# Editing a minibinder against a MobA-like protein

The target is a MobA-like NTP transferase domain-containing protein from Asticcacaulis.

Target sequence: MSLAGIVLCGGKSRRMGVDKAGLIFNGQTWLEVAANTLTAAGAAHILYSGRPDLPGGLGDPVADSGPAGGVLAALMQVGVDVEQVLCVPVDMPELSPDTLRLLAAHKGVGAYFEGEPLPFALRLSPAVLTAARQCVTTAARAPSLRALLRQVGCVEIPVPPGLNLRNLNTPQDVAALKPRA

Starting binder, 66 residues: SEEKIIKLLRRVIETIEVLKKDLAIAKDLGRKGYARLYRKTIKVYKRARKEVKRALREYRAMVRAA

Computed backbone of the complex, before any changes:
């Protein structure tokens, strides 16, 4: 099975007044951490949503398209032979490959953890991709990512005990980040 | 396997057809950014269709030669 990774690093990554993708965690940029975590989880190649300046990077298809538009653009470009994607936000550098493997192991269309539309896993089919395009194309304003995931048939699964899905959104969040051993 | 190649080919063909419908919808709604994305994607899938058809022919020739 061909698995691709998507890193969401668009407008949400800039809420701290800096480009979060360039912040450092354990000697690597958050972008590098996200890409390495996806690779360790089995992704054969990585796309970067919201970073048209990078190799494998994509711009937003429409101004103010939100994360749903960024995800759609990435889904259209992962390649015709890709059967599943894993999508992570750049601002969760603490995600582990095992967390992503848990999502990817879901047998249905896709999964995300209760309360958090990122990270998610999604199996690709013409029906799933059509639902995603129609959700985004026909909406009067950009749908939320959760709305997109529900429309294509992804389900919420319980957050495993001890799992931390913390977004790092403030300088205080970044300062509290513990180095990985 | 031949079955995996045929499945991929059918997926590519079906995707092209639904993309053409979505392109028309995007154009009707004035969604120029999405229309451009779908037009580009259709070109990629048409190229892939040609390549997958070639791969299927080559696979069948290889199996007959063995």
């Amino acid at each position: 099975m061909s698995l691709a990774g998507i890193v969401l690093c668009g407008g949400k990554s800039r809420r701290m007044g800096v480009d979060k993708a360039g912040l450092i965690f354990n000697g690597q940029t958050w972008l590098e951490v996200a890409a390495n975590t996806l690779t360790a989880a089995g992704a054969a190649h990585i796309l970067y949503s919201g970073r048209p300046d990078l190799p494998g990077g994509l711009g937003d298809p429409v101004a103010d398209s939100g994360p749903a538009g960024g995800v759609l653009a990435a889904l259209m470009q992962v390649g015709v032979d890709v059967e599943q994607v894993l999508c992570v936000p750049v601002d969760m550098p603490e995600l582990s490959p095992d967390t992503l493997r848990l999502l990817a192991a879901h047998k249905g269309v896709g999964a995300y953890f209760e309360g958090e539309p990122l990270p998610f896993a999604l199996r690709l089919s013409p029906a799933v991709l059509t639902a995603a395009r129609q959700c985004v194309t026909t909406a009067a304003r950009a749908p939320s990512l959760r709305a997109l995931l529900r429309q294509v048939g992804c389900v919420e699964i319980p957050v495993p005990p001890g799992l931390n899905l913390r977004n790092l959104n403030t300088p205080q969040d970044v300062a509290a980040l513990k180095p990985r051993a | 396997s031949e079955e995996k190649i045929i499945k991929l080919l059918r997926r590519v063909i079906e995707t092209i057809e639904v993309l053409k419908k979505d392109l028309a919808i995007a154009k009707d709604l004035g969604r120029k950014g999405y229309a451009r994305l779908y037009r580009k994607t259709i070109k990629v899938y048409k190229r892939a269709r040609k390549e997958v058809k070639r791969a299927l022919r080559e696979y069948r020739a290889m199996v007959r030669a063995a």

Two binder helices cover the site. Helix 1 runs from target V80 and D81 past P126 and R133 to T137, and the following loop reaches the backbone of target T137 and A139. Helix 2 lies along a largely nonpolar surface that includes target P61, V62, L72, M76 and V80.

All structures and binding outcomes here are computed from models, not measured. Each variant is made from the running best and compared with it.

## The loop and the inner faces of the helices

Q: Suppose R to K at position 31 were present. Would this be a poorer binder?

A: No, it is predicted to be a better one, and becomes the running best. Lysine keeps arginine's hydrogen bonds to the backbone of target T137 and A139, and binder Y38 now rests against target T137. The smaller charged tip may let this corner fit more closely.

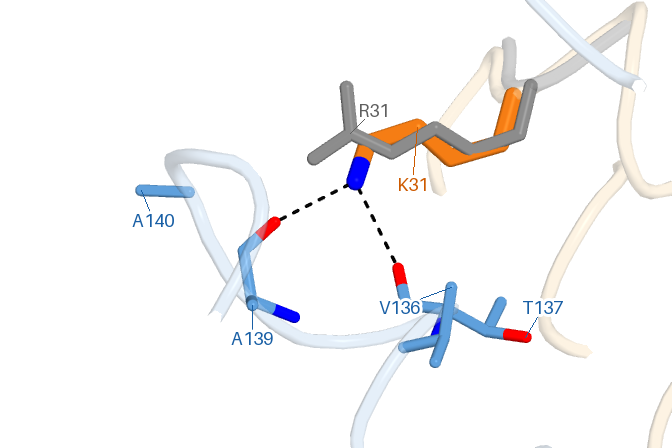
R to K at position 31, with the old side chain gray, the new one orange, and target residues including T137 and A139 blue. Each close-up shows one of several predicted models, with close polar atoms joined by dashes; only those that persist from model to model count as bonds in the text.

Q: Is the interaction likely to be reinforced by L to F at position 19?

A: No, it is predicted to be severely undermined. Binder L19 lies against target R133, whereas the phenylalanine variant cannot be placed reliably. A rigid ring may be too bulky for the space that leucine fills.

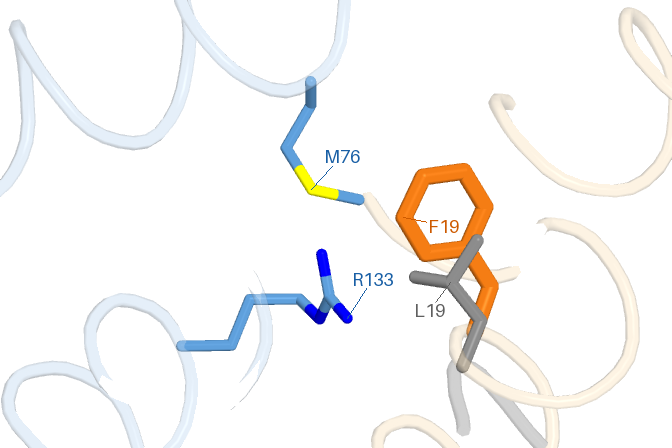
L to F at position 19, with target M76 and R133.

Q: With R to N at position 11 and Y to F at position 45, does the variant bind more tightly than the running best?

A: No, less tightly in the prediction. The short asparagine hardly reaches target P126, where arginine rests. Phenylalanine keeps tyrosine's contact with target V80, while binder Y38 loses its packing against target T137. The pair alone cannot show which edit is responsible.

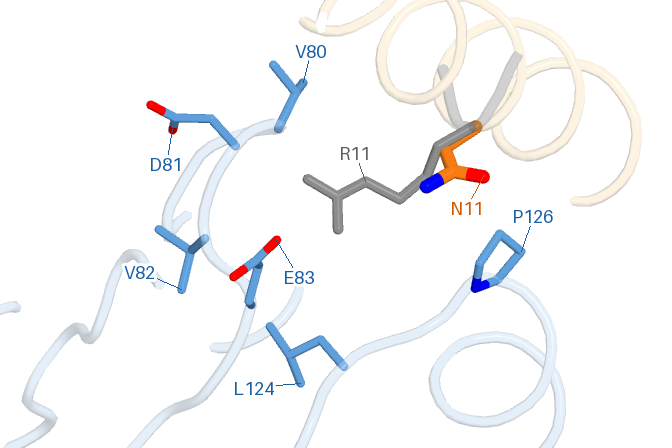
R to N at position 11, with target V82, L124 and P126.

Q: Suppose L to A at position 37 were present. Would binding suffer?

A: Yes, predicted binding is far poorer. Leucine sits against target L72, A73 and M76, and with alanine the binder's placement becomes uncertain. A lone methyl group probably leaves too much of this hydrophobic patch uncovered.

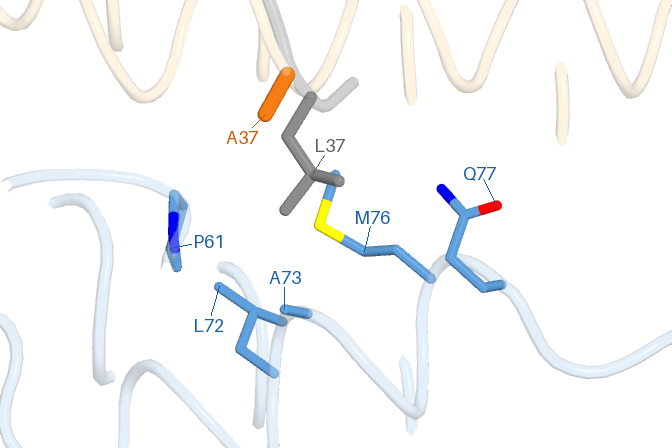
L to A at position 37, with target L72, A73 and M76.

Q: Is Y to F at position 45, on its own, likely to strengthen the interaction?

A: No, it is predicted to weaken it greatly. Binder Y45 lies on target V80, and removing its hydroxyl leaves no trustworthy bound arrangement. The hydroxyl may matter, but the contacts do not explain why, or why the loss is smaller when position 11 also changes.

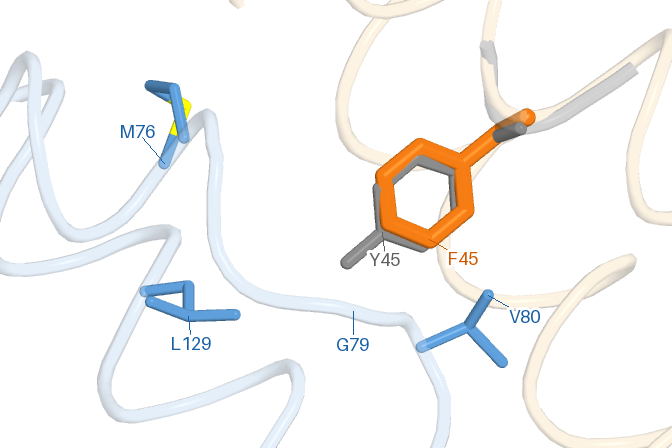
Y to F at position 45, with target M76, G79 and V80.

Q: Does a variant with V to Y at position 18 and Y to M at position 34 bind more tightly?

A: No, it is computed to bind far less tightly. Binder V18 only grazes target T130 and R133, while binder Y34 spreads across target P61, V62, L72 and V136. The new contacts are uncertain. Added bulk at 18, loss of the broad ring at 34, or both could be responsible.

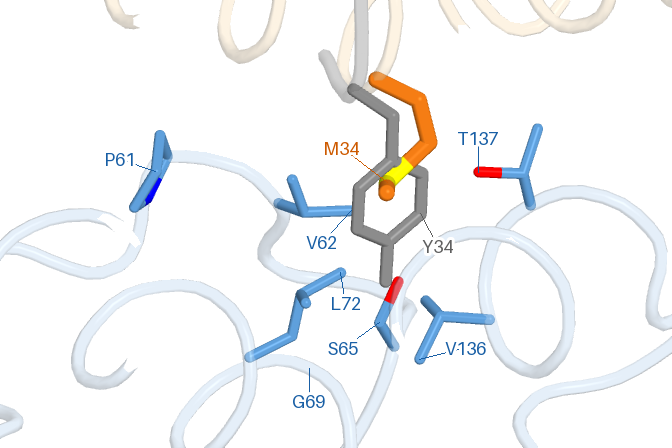
Y to M at position 34, with target P61, V62, L72 and V136.

Q: Suppose the binder carried G to W at position 33. Would it be a poorer binder?

A: Yes, a far poorer one by prediction. Glycine scarcely meets target P61 and V62, whereas tryptophan presses on both and on target A73. The added contact does not explain the loss, though such a large ring may be hard to fit where the helix passes close to the target.

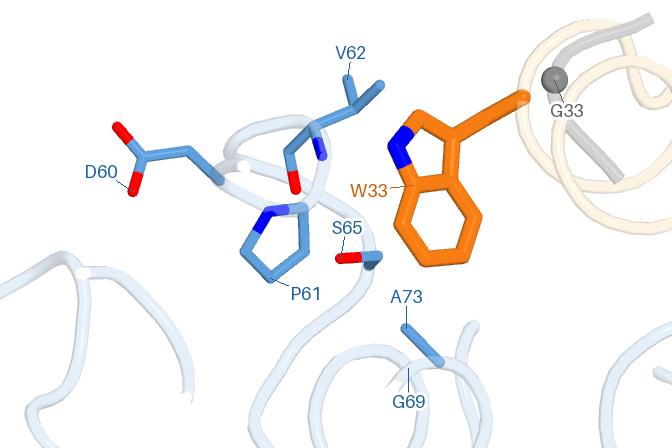
G to W at position 33, with target P61, V62 and A73.

Q: Are K to N at position 31 and K to R at position 40 likely to reinforce the interaction?

A: No, they are expected to undermine it. Asparagine keeps the hydrogen bond to the backbone of target T137 but loses that to A139, perhaps for lack of reach. Lysine at 40 brushes target Q77, and arginine finds no lasting partner. Binder L37 and Y38 also lose packing against target L72 and T137, respectively.

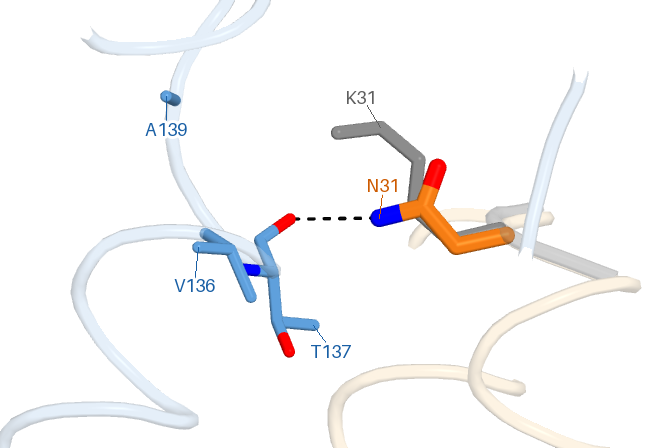
K to N at position 31, with target V136, T137 and A139.

## Helix 1 beside target P126 and T130

Q: Does the variant with V to N at position 18 bind more tightly than the running best?

A: Yes, far more tightly in the prediction, and the edit is carried forward with binder K31. Valine only skims target T130 and R133, whereas asparagine forms a hydrogen bond to T130. A small amide seems to suit this polar spot, even though binder Y38 gives up its packing against target T137.

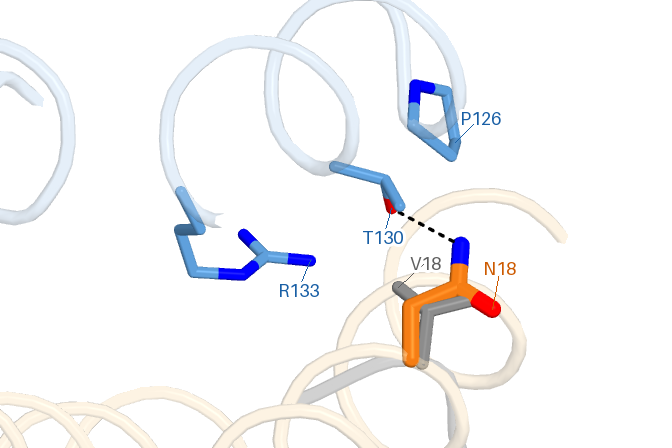
V to N at position 18, with target P126, T130 and R133.

Q: Suppose R to W at position 11 were present. Would binding be poorer?

A: Yes, it is predicted to be much poorer. In the running best, arginine touches target P126 and donates a hydrogen bond to the backbone of target V82. Tryptophan covers target P126 and L129 but loses that bond, and binder L8 leaves target D81. Extra nonpolar contact apparently cannot replace the polar link.

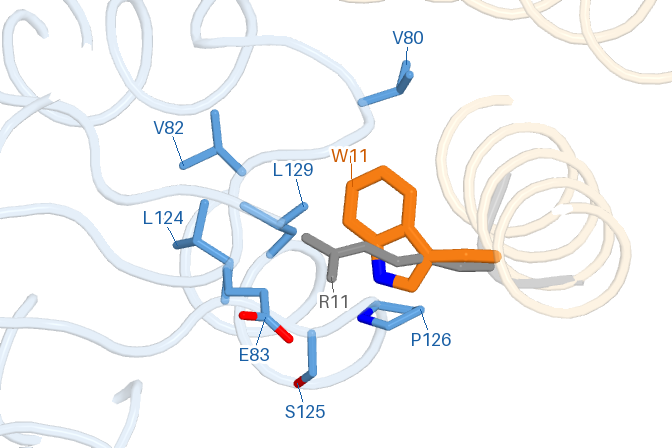
R to W at position 11, with target V82, P126 and L129.

Q: Is the interaction likely to be reinforced by E to K at position 14 and T to N at position 15?

A: Yes, it is predicted to be reinforced, and both edits join the running best. Lysine lies against target P126 as glutamate does. Asparagine settles onto that proline, which threonine hardly reaches, while binder R11 moves off it. A closer fit at 15 or the charge reversal at 14 may help, but neither is tested alone.

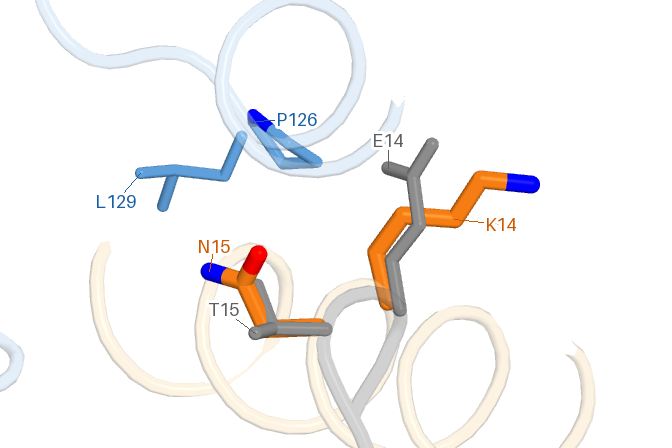
E to K at position 14 and T to N at position 15, with target P126 and L129.

## The tyrosines of helix 2 and their surroundings

Q: With A to L at position 26 and Y to D at position 38, does the variant bind more tightly?

A: No, its modelled binding is far weaker, and its position on the target is unresolved. Binder A26 makes only glancing contact with target T137. Binder Y38 lies against target L72 and R133 and hydrogen-bonds to T137 and the R133 backbone. A short, charged aspartate probably cannot fill those roles, though leucine at 26 may also crowd the site.

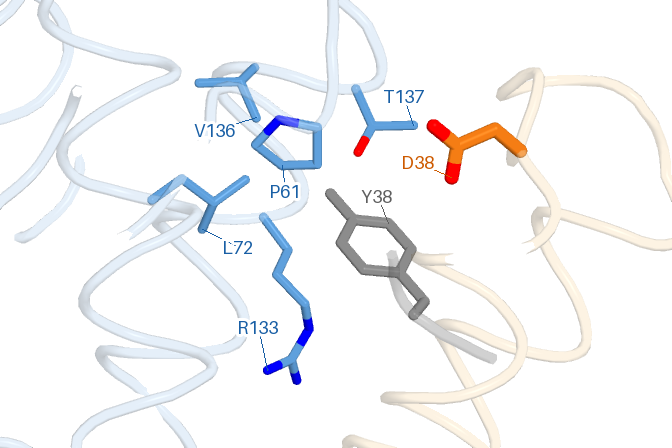
Y to D at position 38, overlaid on the earlier design's pose, with target L72, R133 and T137.

Q: Suppose N to H at position 15 and Y to M at position 34 were present. Would this be a poorer binder?

A: Yes, it is predicted to be far poorer. Histidine keeps the contact with target P126 and adds L129. Methionine retains target V62 and V136 but loses L72. Binder Y38 also trades target L72 for M76, and binder R11 returns to target P126. Both variants with methionine at 34 fare badly, which suggests that the ring matters, although neither isolates it.

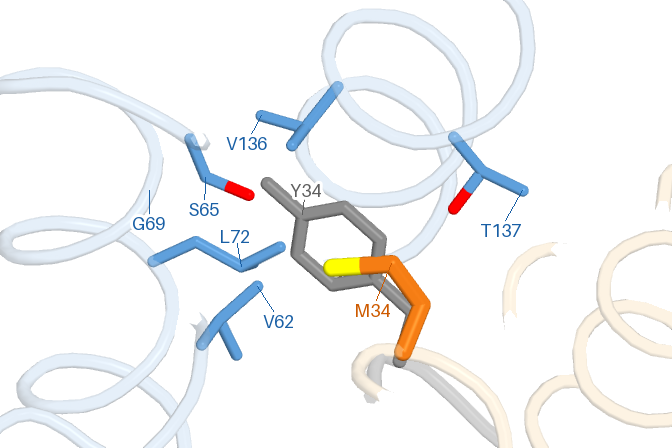
Y to M at position 34, with target V62, L72 and V136.

Q: Is Y to L at position 38 likely to reinforce the interaction?

A: No, it is expected to undermine it. Leucine only brushes target M76 and R133, giving up tyrosine's packing and its hydrogen bonds to target R133 and T137. Binder Y34 shifts from target V62 toward M76 and T137, and binder K31 loses its bond to target A139. The position appears to need both the ring's reach and its polar tip.

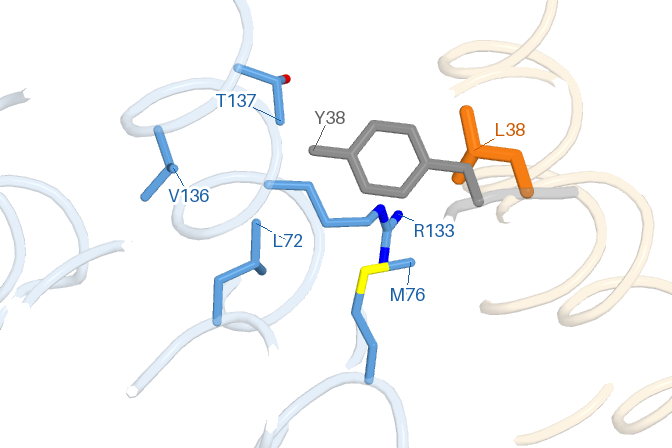
Y to L at position 38, with target L72, M76, R133 and T137.

Q: Does a variant with L to M at position 8 and Y to R at position 45 bind more tightly?

A: No, less tightly by prediction. Methionine keeps leucine's contacts with target V80 and D81. Arginine stays on target V80 and adds hydrogen bonds to the backbone of target M76 and V78. These contacts do not account for the loss, though partly burying a charge may cost more than the bonds return.

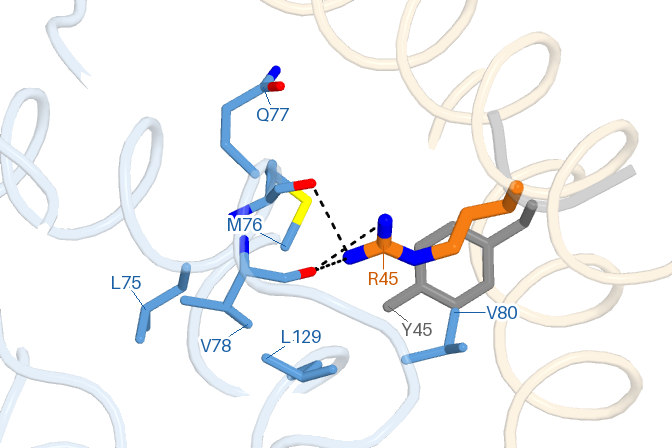
Y to R at position 45, with target M76, V78 and V80.

## Charged residues around the interface

Q: Suppose D to P at position 22 were present. Would binding suffer?

A: Yes, predicted binding falls sharply, with no dependable model of the complex. Aspartate forms a salt bridge with target R133 and a hydrogen bond with target Q134. Proline's side chain can make neither, and its lack of a backbone NH probably disturbs helix 1 as well.

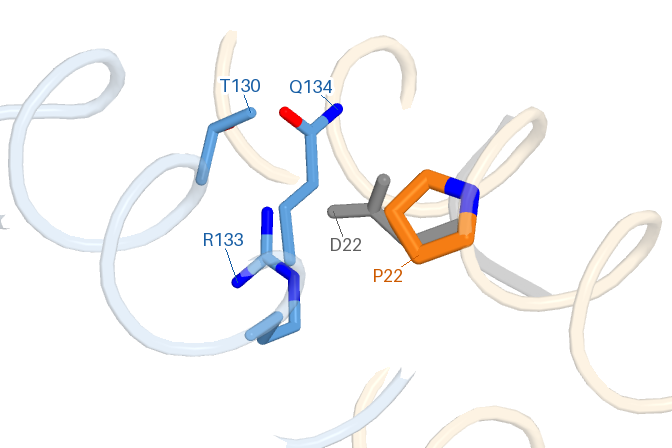
D to P at position 22, overlaid on the earlier design's pose, with target R133 and Q134.

Q: Are L to D at position 8 and L to T at position 29 likely to strengthen the interaction?

A: No, they are predicted to weaken it. Position 8 exchanges packing against target V80 and D81 for a negative charge near target E83, which probably repels it. Leucine at 29 covers target T137 and T138, while threonine just grazes T137. Binder R11 also loses a hydrogen bond to the backbone of target L124. New packing elsewhere, including binder I25 against target T137, apparently does not compensate.

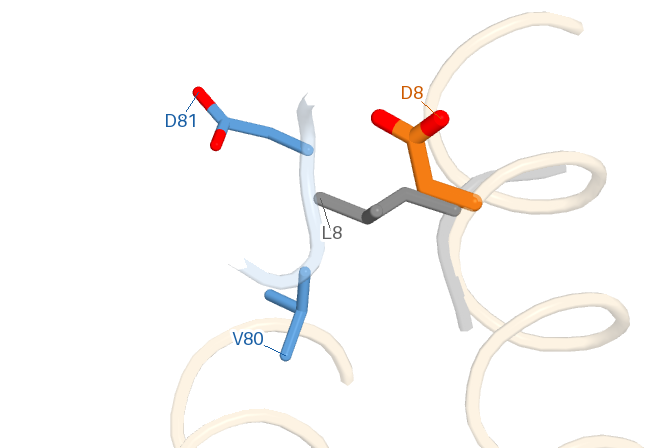
L to D at position 8, with target V80 and D81.

Q: With K to E at position 31 and Y to I at position 45, does the variant bind more tightly?

A: No, it is computed to bind far less tightly, and where it sits is uncertain. Glutamate cannot donate lysine's hydrogen bonds to the backbone of target T137 and A139, and branched isoleucine may fit target V80 less well than tyrosine. Either change could drive the loss.

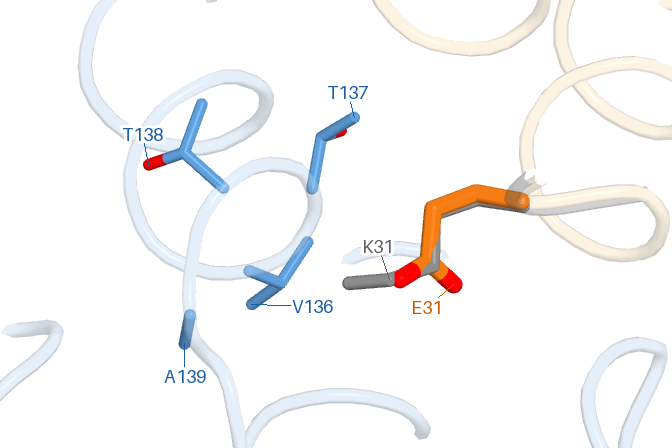
K to E at position 31, overlaid on the earlier design's pose, with target T137 and A139.

## The whole interface

The overall best design carries E to K at position 14, T to N at position 15, V to N at position 18 and R to K at position 31. It is predicted to bind far better than the start, and its interface is modelled with confidence.

Final sequence: SEEKIIKLLRRVIKNIENLKKDLAIAKDLGKKGYARLYRKTIKVYKRARKEVKRALREYRAMVRAA

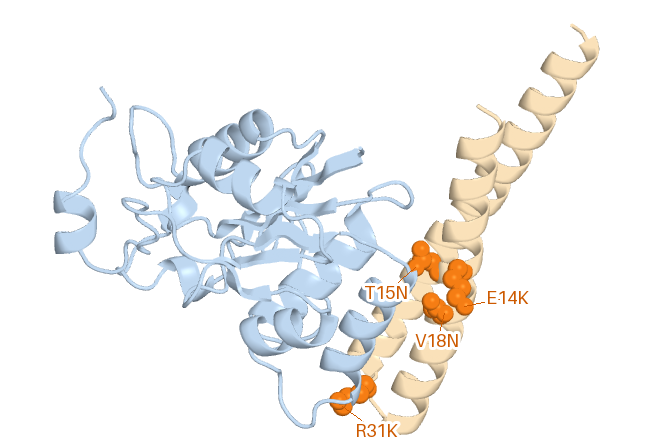
The final complex, with the target pale blue, the binder pale orange and the side chains that differ from the start as orange spheres.

The predictions favor a hydrophobic face on binder helix 2: leucine at 37 against target M76, and tyrosines at 34, 38 and 45 along target V62, L72 and V80. Single edits support positions 37, 38 and 45, while the case for 34 rests on paired edits. On helix 1, leucine is favored at 19 and, less certainly, at 8 and 29.

Around that face, the predictions favor well-matched polar groups: asparagine at 18 for target T130, aspartate at 22 for target R133 and Q134, and long, flexible donors at 11 and 31 for the target backbone. Binder K14 and N15 are favored as a pair beside target P126.

They disfavor large rings at 11, 19 and 33, alanine at 37, proline at 22 and, on paired evidence, acidic residues at 8 and 31. Added contact alone is a poor guide here, since several variants gain new contacts yet are predicted to bind less well.